Mutating a nanobody against a Gossypium SKP1-like protein

The target is a SKP1-like protein from Gossypium, or possibly one domain of it: MSVTATETNKITLLTADEEEFVVDEAIAMEFGTVKMYYEDNPDSCDEAIPLPNVTSKYLAKVIEYYKWHVEHRAKKAPKPVKIKFLQYEEEEDEEAKAFDKALFNTLDNEGMKQMIMAANYLDAKDLLEMLTQAVADRIKK

The starting nanobody, numbered sequentially rather than by an antibody scheme, is: EVQLVESGGGVVQPGGSLRLSCVASRIDIEDKIMAWYRQTPGNQRDWLATISSGDFTDYADSVKGRFTVSRDNAKNTVYLQMNSLRPEDTALYYCRDPLESYWGQGTLVTVSS

The two are predicted to dock like this:
Amino acid sequence: MSVTATETNKITLLTADEEEFVVDEAIAMEFGTVKMYYEDNPDSCDEAIPLPNVTSKYLAKVIEYYKWHVEHRAKKAPKPVKIKFLQYEEEEDEEAKAFDKALFNTLDNEGMKQMIMAANYLDAKDLLEMLTQAVADRIKK
Amino acid sequence: EVQLVESGGGVVQPGGSLRLSCVASRIDIEDKIMAWYRQTPGNQRDWLATISSGDFTDYADSVKGRFTVSRDNAKNTVYLQMNSLRPEDTALYYCRDPLESYWGQGTLVTVSS
């Protein structure tokens, strides 16, 4: 008796330069643009979702960012402390900061601009916030 | 298919040094982010150091200044140079690409007087 293959919730993305990326649904749902496409085309779960304003070079890095961060968040224990008045602030995560810097440190200013444009197109809010701060830090140096 | 083999562990006295190696097969580490972790009995794995494809490095505060991560792309190998070793550095040490879900067997470092 064969081991039952777990059906994976995979979404196929098609870039402006016609490359296909197959990603876990959990990663794709971090993209507001993909969520909207799925809601507008509910019968299209088996079809590639077009991303006409994102090229494969930058989509690959978006996917790497969320692949790590989605898995990383899933492995962390729920935090018991909430600070309602002072707004909730997450604990400093040395590993995550190191990962983010390592992922994007090879991009020059034009590459970072293209990453921000891709994150903005995808409505990838966490990534956009991180990239915006990273560019601000480069200017201050 | 992809394998990461850690080696170089052993027994050393406090204040000593060791260099760990992590040899990769079936992937080209030149294009990868690589990281070192360690685990003590009864605890979760702790992140120690990260090296980017462009050789940018970062370290956990607990090892900063004592440990150095490096790579030799021609040998498809990542290193962890550990200096000024302390008994609390005793652990099983692992390397991996943080984007992958697998772990190697690790290499045991024991620091005892």

All structures and effects on binding here are computed, so read them as plausible estimates, not measurements.

1. The L99K design, mutated in CDR3, is predicted to bind far less tightly than the starting nanobody, which remains the incumbent (the best design so far). Binder L99 rests against target E64, K67, W68 and F99, with a backbone hydrogen bond to K67. With lysine, the nanobody cannot be placed reliably. A long, charged side chain probably fits poorly in this partly aromatic patch.

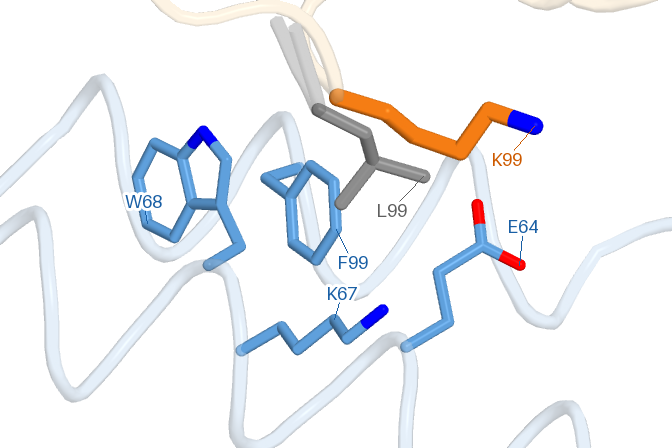
L99K is shown with the old side chain in gray, the new one in orange, and target E64, K67, W68 and F99 in blue. Throughout, dashed lines are the polar contacts of just the one model drawn; a bond that most other predictions lack is treated as absent in the text.

2. For L99F, the predicted outcome is a large loss of affinity. Phenylalanine is hydrophobic, like the leucine that lies against target W68 and F99, yet no dependable complex emerges. Hydrophobicity alone seems insufficient here, and the rigid ring may be too bulky.

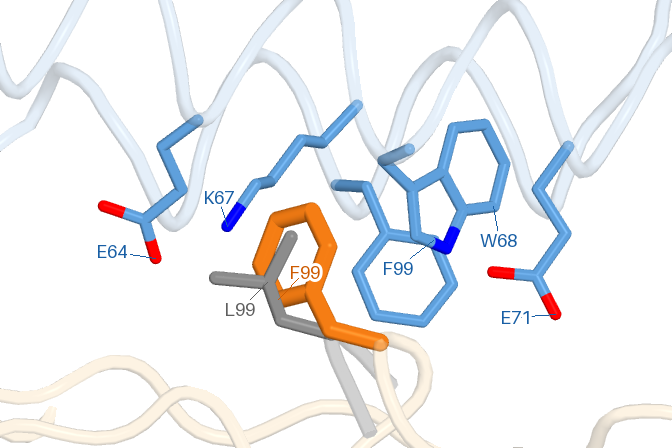
L99F is shown with target E64, K67, W68, E71 and F99.

3. Modelling suggests that I33L, in CDR1, severely hinders recognition of the target. Binder I33 nestles against the nonpolar target residues F99, A102 and L103, whereas the leucine design has no clear binding position. The two side chains are isomers, so this surface appears sensitive to where the chain branches.

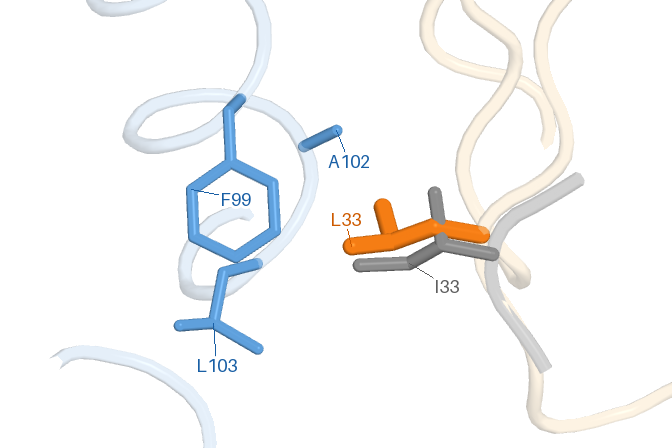
I33L is shown with target F99, A102 and L103.

4. With S53P in CDR2 and L99N in CDR3, predicted affinity rises, and this design becomes the incumbent. Binder position 53 only grazes target T106, before and after. Binder N99 keeps leucine's packing against target K67, W68 and F99, and hydrogen bonds to the backbone of E64 and W68. An amide of roughly leucine's size may add polar anchoring without crowding, while proline may stiffen CDR2. Because the mutations arrive together, neither can take the credit alone.

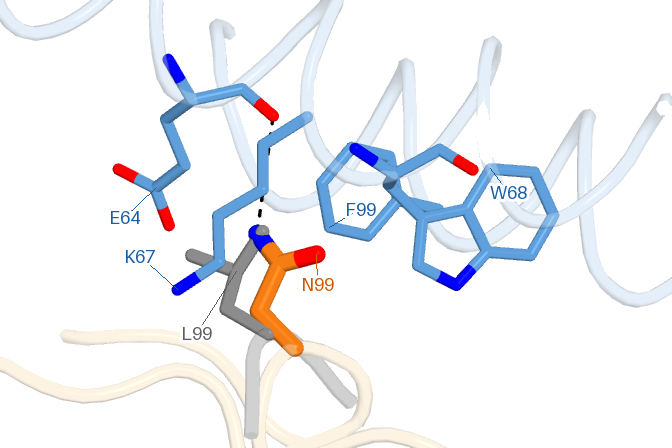
L99N is shown with target E64, K67, W68 and F99.

5. Relative to the incumbent, S52G in CDR2 is expected to make a better binder, and it is carried forward. Serine sits against target A102, which glycine hardly reaches. However, binder F56 now meets A102, and binder P53 gains a backbone hydrogen bond to target N105. Removing the side chain seems to let the loop settle closer, outweighing the loss of a salt bridge between binder D58 and target K101.

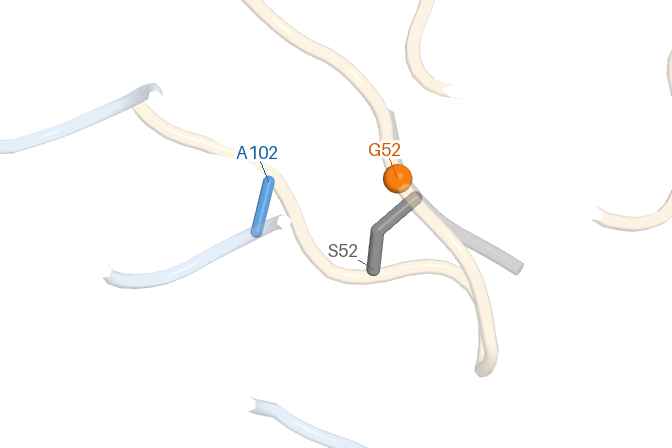
S52G is shown with target A102.

6. Combining G54Q in CDR2 with N99W sends predicted binding sharply downward. In the incumbent, G54 brushes target N105 and T106, while N99 engages target E64, K67 and W68. The mutant docks differently: its Q54 hydrogen bonds to target N120, D123 and K125, and its W99 lies against target N109, M112, K113 and V135. Fresh contacts need not mean progress, and here they may simply reflect larger side chains no longer fitting the original site.

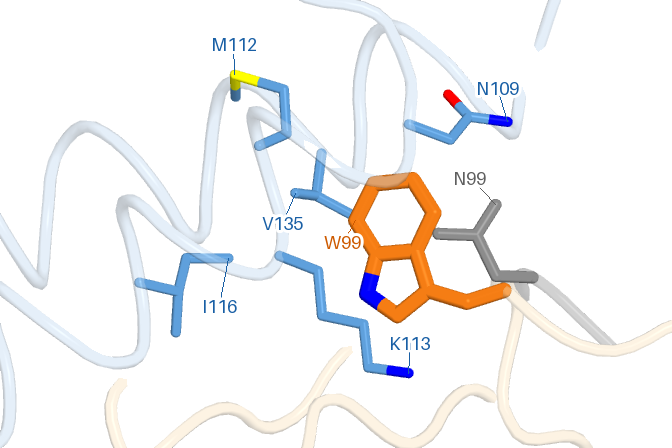
N99W is shown with target N109, M112, K113, I116 and V135, with the old binder laid onto the new pose.

7. The F56D design is predicted to hold the target much less tightly than the incumbent. The ring of binder F56, in CDR2, covers target K101, A102 and N105, and with aspartate no convincing placement is found. Although a carboxylate could in principle pair with K101, it probably cannot replace that broad packing surface.

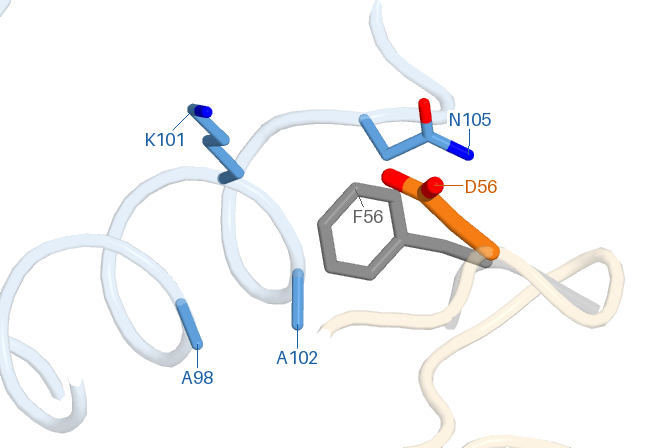
F56D is overlaid on the earlier pose, beside target A98, K101, A102 and N105.

8. The prediction for P98N, in CDR3, is a large drop in affinity. Binder P98 leans on the ring of target F99, while the asparagine design finds no well-defined position. A polar amide is likely a poor substitute for proline's nonpolar surface next to this aromatic residue.

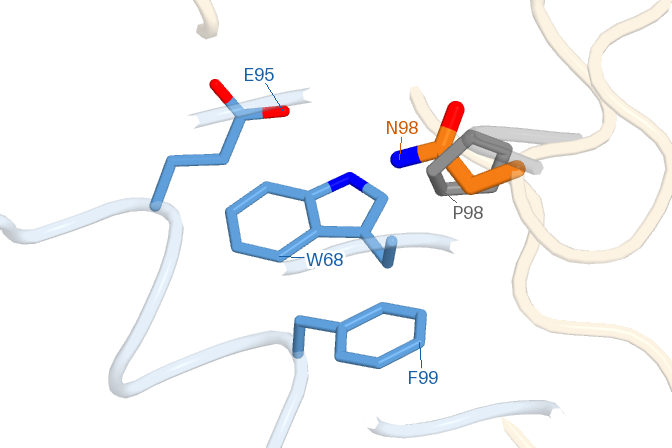
P98N is overlaid on the earlier pose, beside target W68, E95 and F99.

9. The model suggests that G52F greatly impairs recognition. Binder G52 makes only glancing contact with target A102, but the phenylalanine design cannot be docked with confidence. Together with the gain from S52G, this implies that the loop needs a close approach here. Light contact does not necessarily mean spare room.

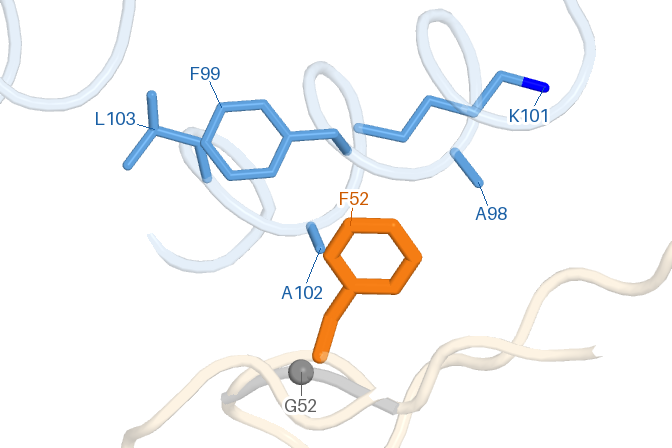
G52F is overlaid on the earlier pose, beside target A98, F99, K101, A102 and L103.

10. For P53L with N99R, computed affinity falls relative to the incumbent. Binder L53 keeps the backbone hydrogen bond to target N105 and adds packing against T106. Binder R99 forms a salt bridge with target E64 and touches F99, but gives up asparagine's bonds to the target backbone and its packing against K67 and W68. Elsewhere, binder D58 regains its salt bridge with target K101, and binder P98 gains a backbone hydrogen bond to target W68. With these gains set against the losses, the contacts do not clearly explain the decline.

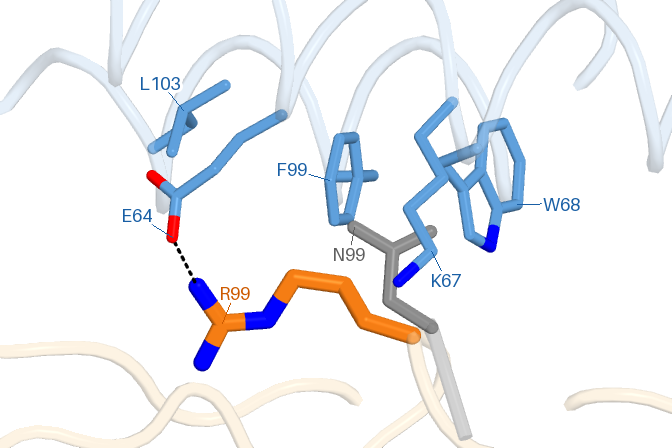
N99R is shown with target E64, K67, W68, F99 and L103.

11. G54A is expected to make the nanobody a far poorer binder. Its G54 only skims target N105 and T106, yet adding a methyl group leaves no trustworthy complex. Such faint contacts explain little. The CDR2 turn may need a backbone shape that glycine adopts easily, or may lack space for a side chain.

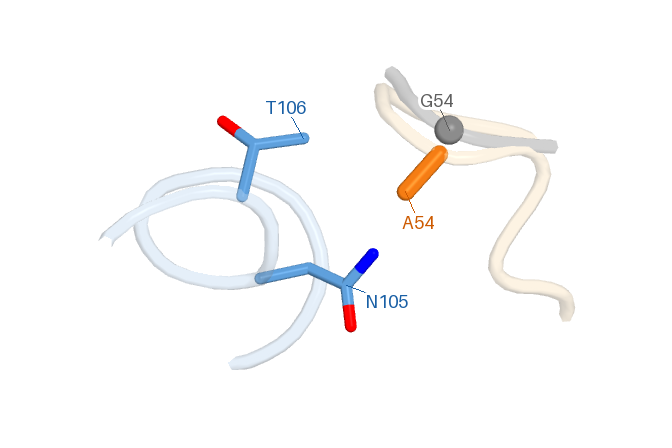
G54A is overlaid on the earlier pose, beside target N105 and T106.

12. G54E with P98T moves modelled binding steeply downward. The nanobody shifts, and neither new residue keeps a consistent contact, so proline's packing against target F99 is gone. Binder P53 loses its bond to target N105, and binder N99 lets go of target K67 and the W68 backbone. Either mutation could be responsible, since both positions have already proved sensitive on their own.

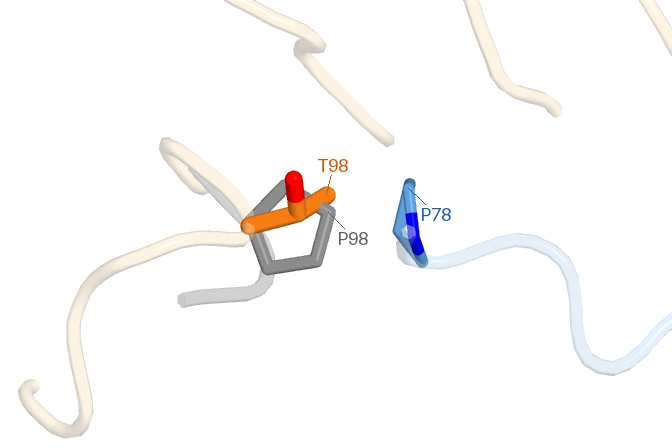
P98T is shown with target P78, with the old binder laid onto the new pose.

13. The design pairing I33L with the CDR2 mutation D58N is predicted to bind far more weakly than the incumbent. Binder L33 still meets target F99 and A102 but misses L103, while binder N58 rests on target A98 as aspartate does. Binder N99 also loses its contact with target K67 and its bond to the W68 backbone. I33L is the likelier cause, given its effect alone in design 3, although D58N may contribute.

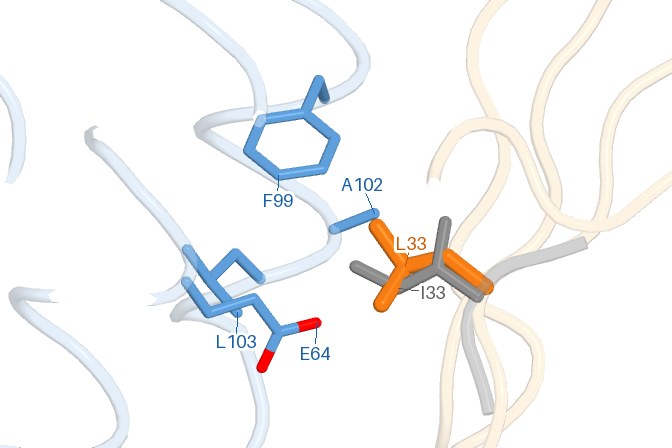
I33L is shown with target E64, F99, A102 and L103.

14. For F56L, the computed result is a large loss of affinity. Leucine retains contact with target K101 and N105 but does not reach A102. In CDR3, binder N99 again parts from target K67 and the W68 backbone. The full aromatic ring appears to help seat the whole nanobody in a way that a smaller hydrophobic group cannot.

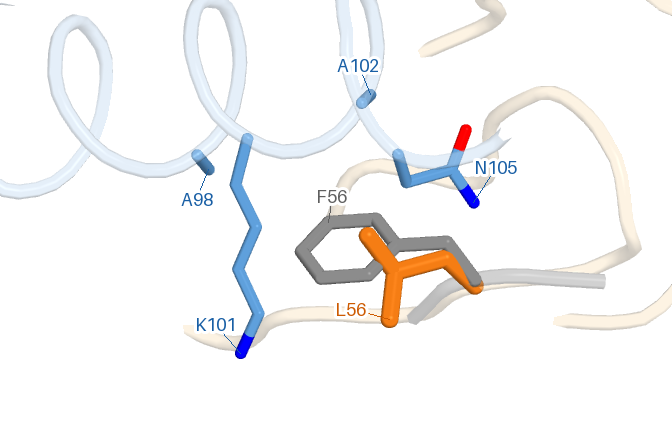
F56L is shown with target A98, K101, A102 and N105.

15. Modelling indicates that F56N with P98K strongly hinders recognition. The incumbent's F56 lies over target K101, A102 and N105, and its P98 against target F99, whereas the double mutant has no reliable docking position. Both mutations put polar groups where nonpolar packing seems to matter, though their effects cannot be separated.

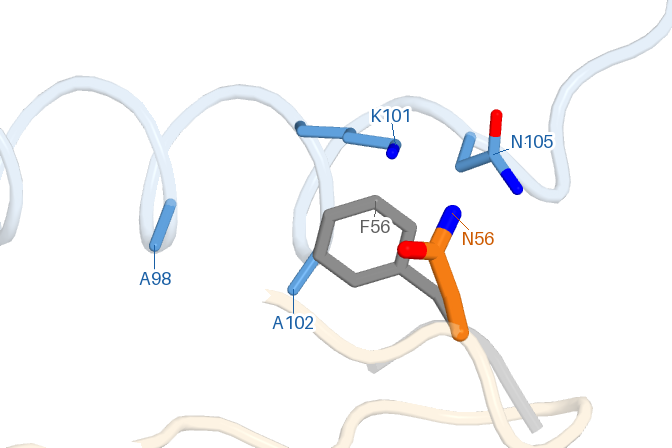
F56N is shown with target A98, K101, A102 and N105.

16. With P98M, predicted affinity rises, giving a new incumbent. Methionine keeps proline's contact with target F99 and extends to W68, so a longer, flexible nonpolar chain appears to suit this aromatic pair. Neighbouring contacts rearrange as well. Binder R96 gains a salt bridge with target E95, and binder S101 a hydrogen bond to target E71. Binder N99 gains a hydrogen bond to target E64 while releasing K67 and W68. The benefit may therefore be spread across CDR3.

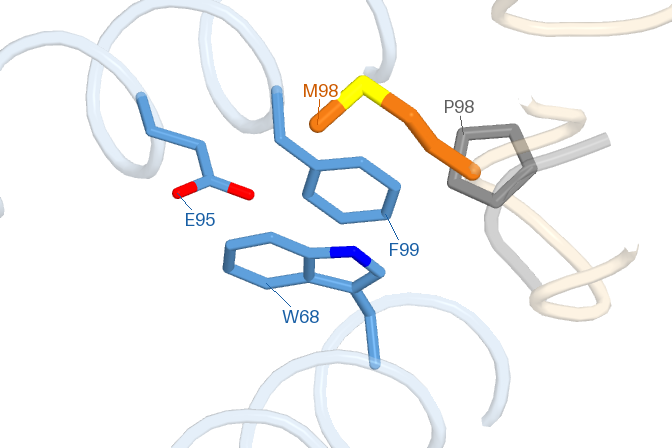
P98M is shown with target W68, E95 and F99.

17. Relative to the incumbent, T50E in CDR2 is predicted to make a much poorer binder. Binder T50 lightly touches target A98 and A102, and the glutamate design settles into no credible complex. These alanines offer no partner for a charge and probably little room for a longer side chain.

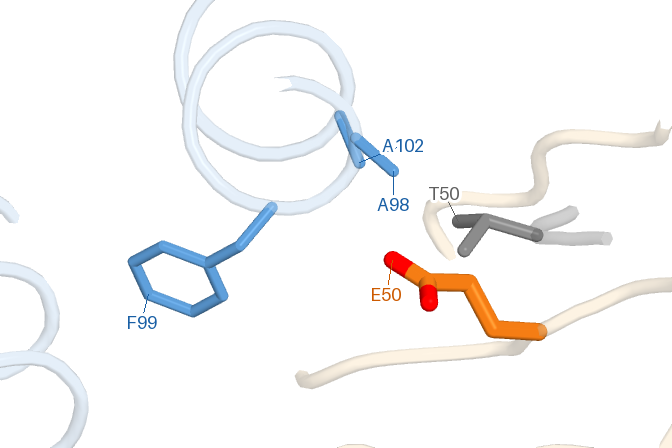
T50E is shown with target A98, F99 and A102.

The best design overall is design 16, which carries S52G, S53P, P98M and L99N and is predicted to bind far better than the starting nanobody, with a confidently modelled interface: EVQLVESGGGVVQPGGSLRLSCVASRIDIEDKIMAWYRQTPGNQRDWLATIGPGDFTDYADSVKGRFTVSRDNAKNTVYLQMNSLRPEDTALYYCRDMNESYWGQGTLVTVSS

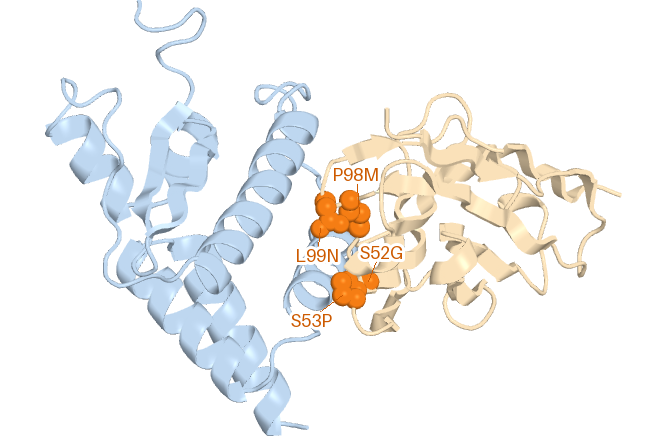
The final complex is shown with the target in pale blue, the binder in pale orange, and side chains that differ from the start as orange spheres.

The predictions favor well-fitted nonpolar side chains against the target's helices: isoleucine at binder position 33 on target F99, A102 and L103, phenylalanine at 56 on target K101, A102 and N105, and methionine at 98 on target W68 and F99. They also favor glycine at binder positions 52 and 54, and proline at 53 together with a compact asparagine at 99.

Polar contacts surround this core, with binder R96, N99, E100 and S101 meeting target E95, E64, K67 and E71, respectively. Framework residues Y37 and W47 also engage target E95, although no mutation tests them. The predictions advise against bulk at binder positions 52 and 54, long or aromatic side chains at 99, polar ones at 56 or 98, glutamate at 50, and even the seemingly mild change to leucine at 33 or 56.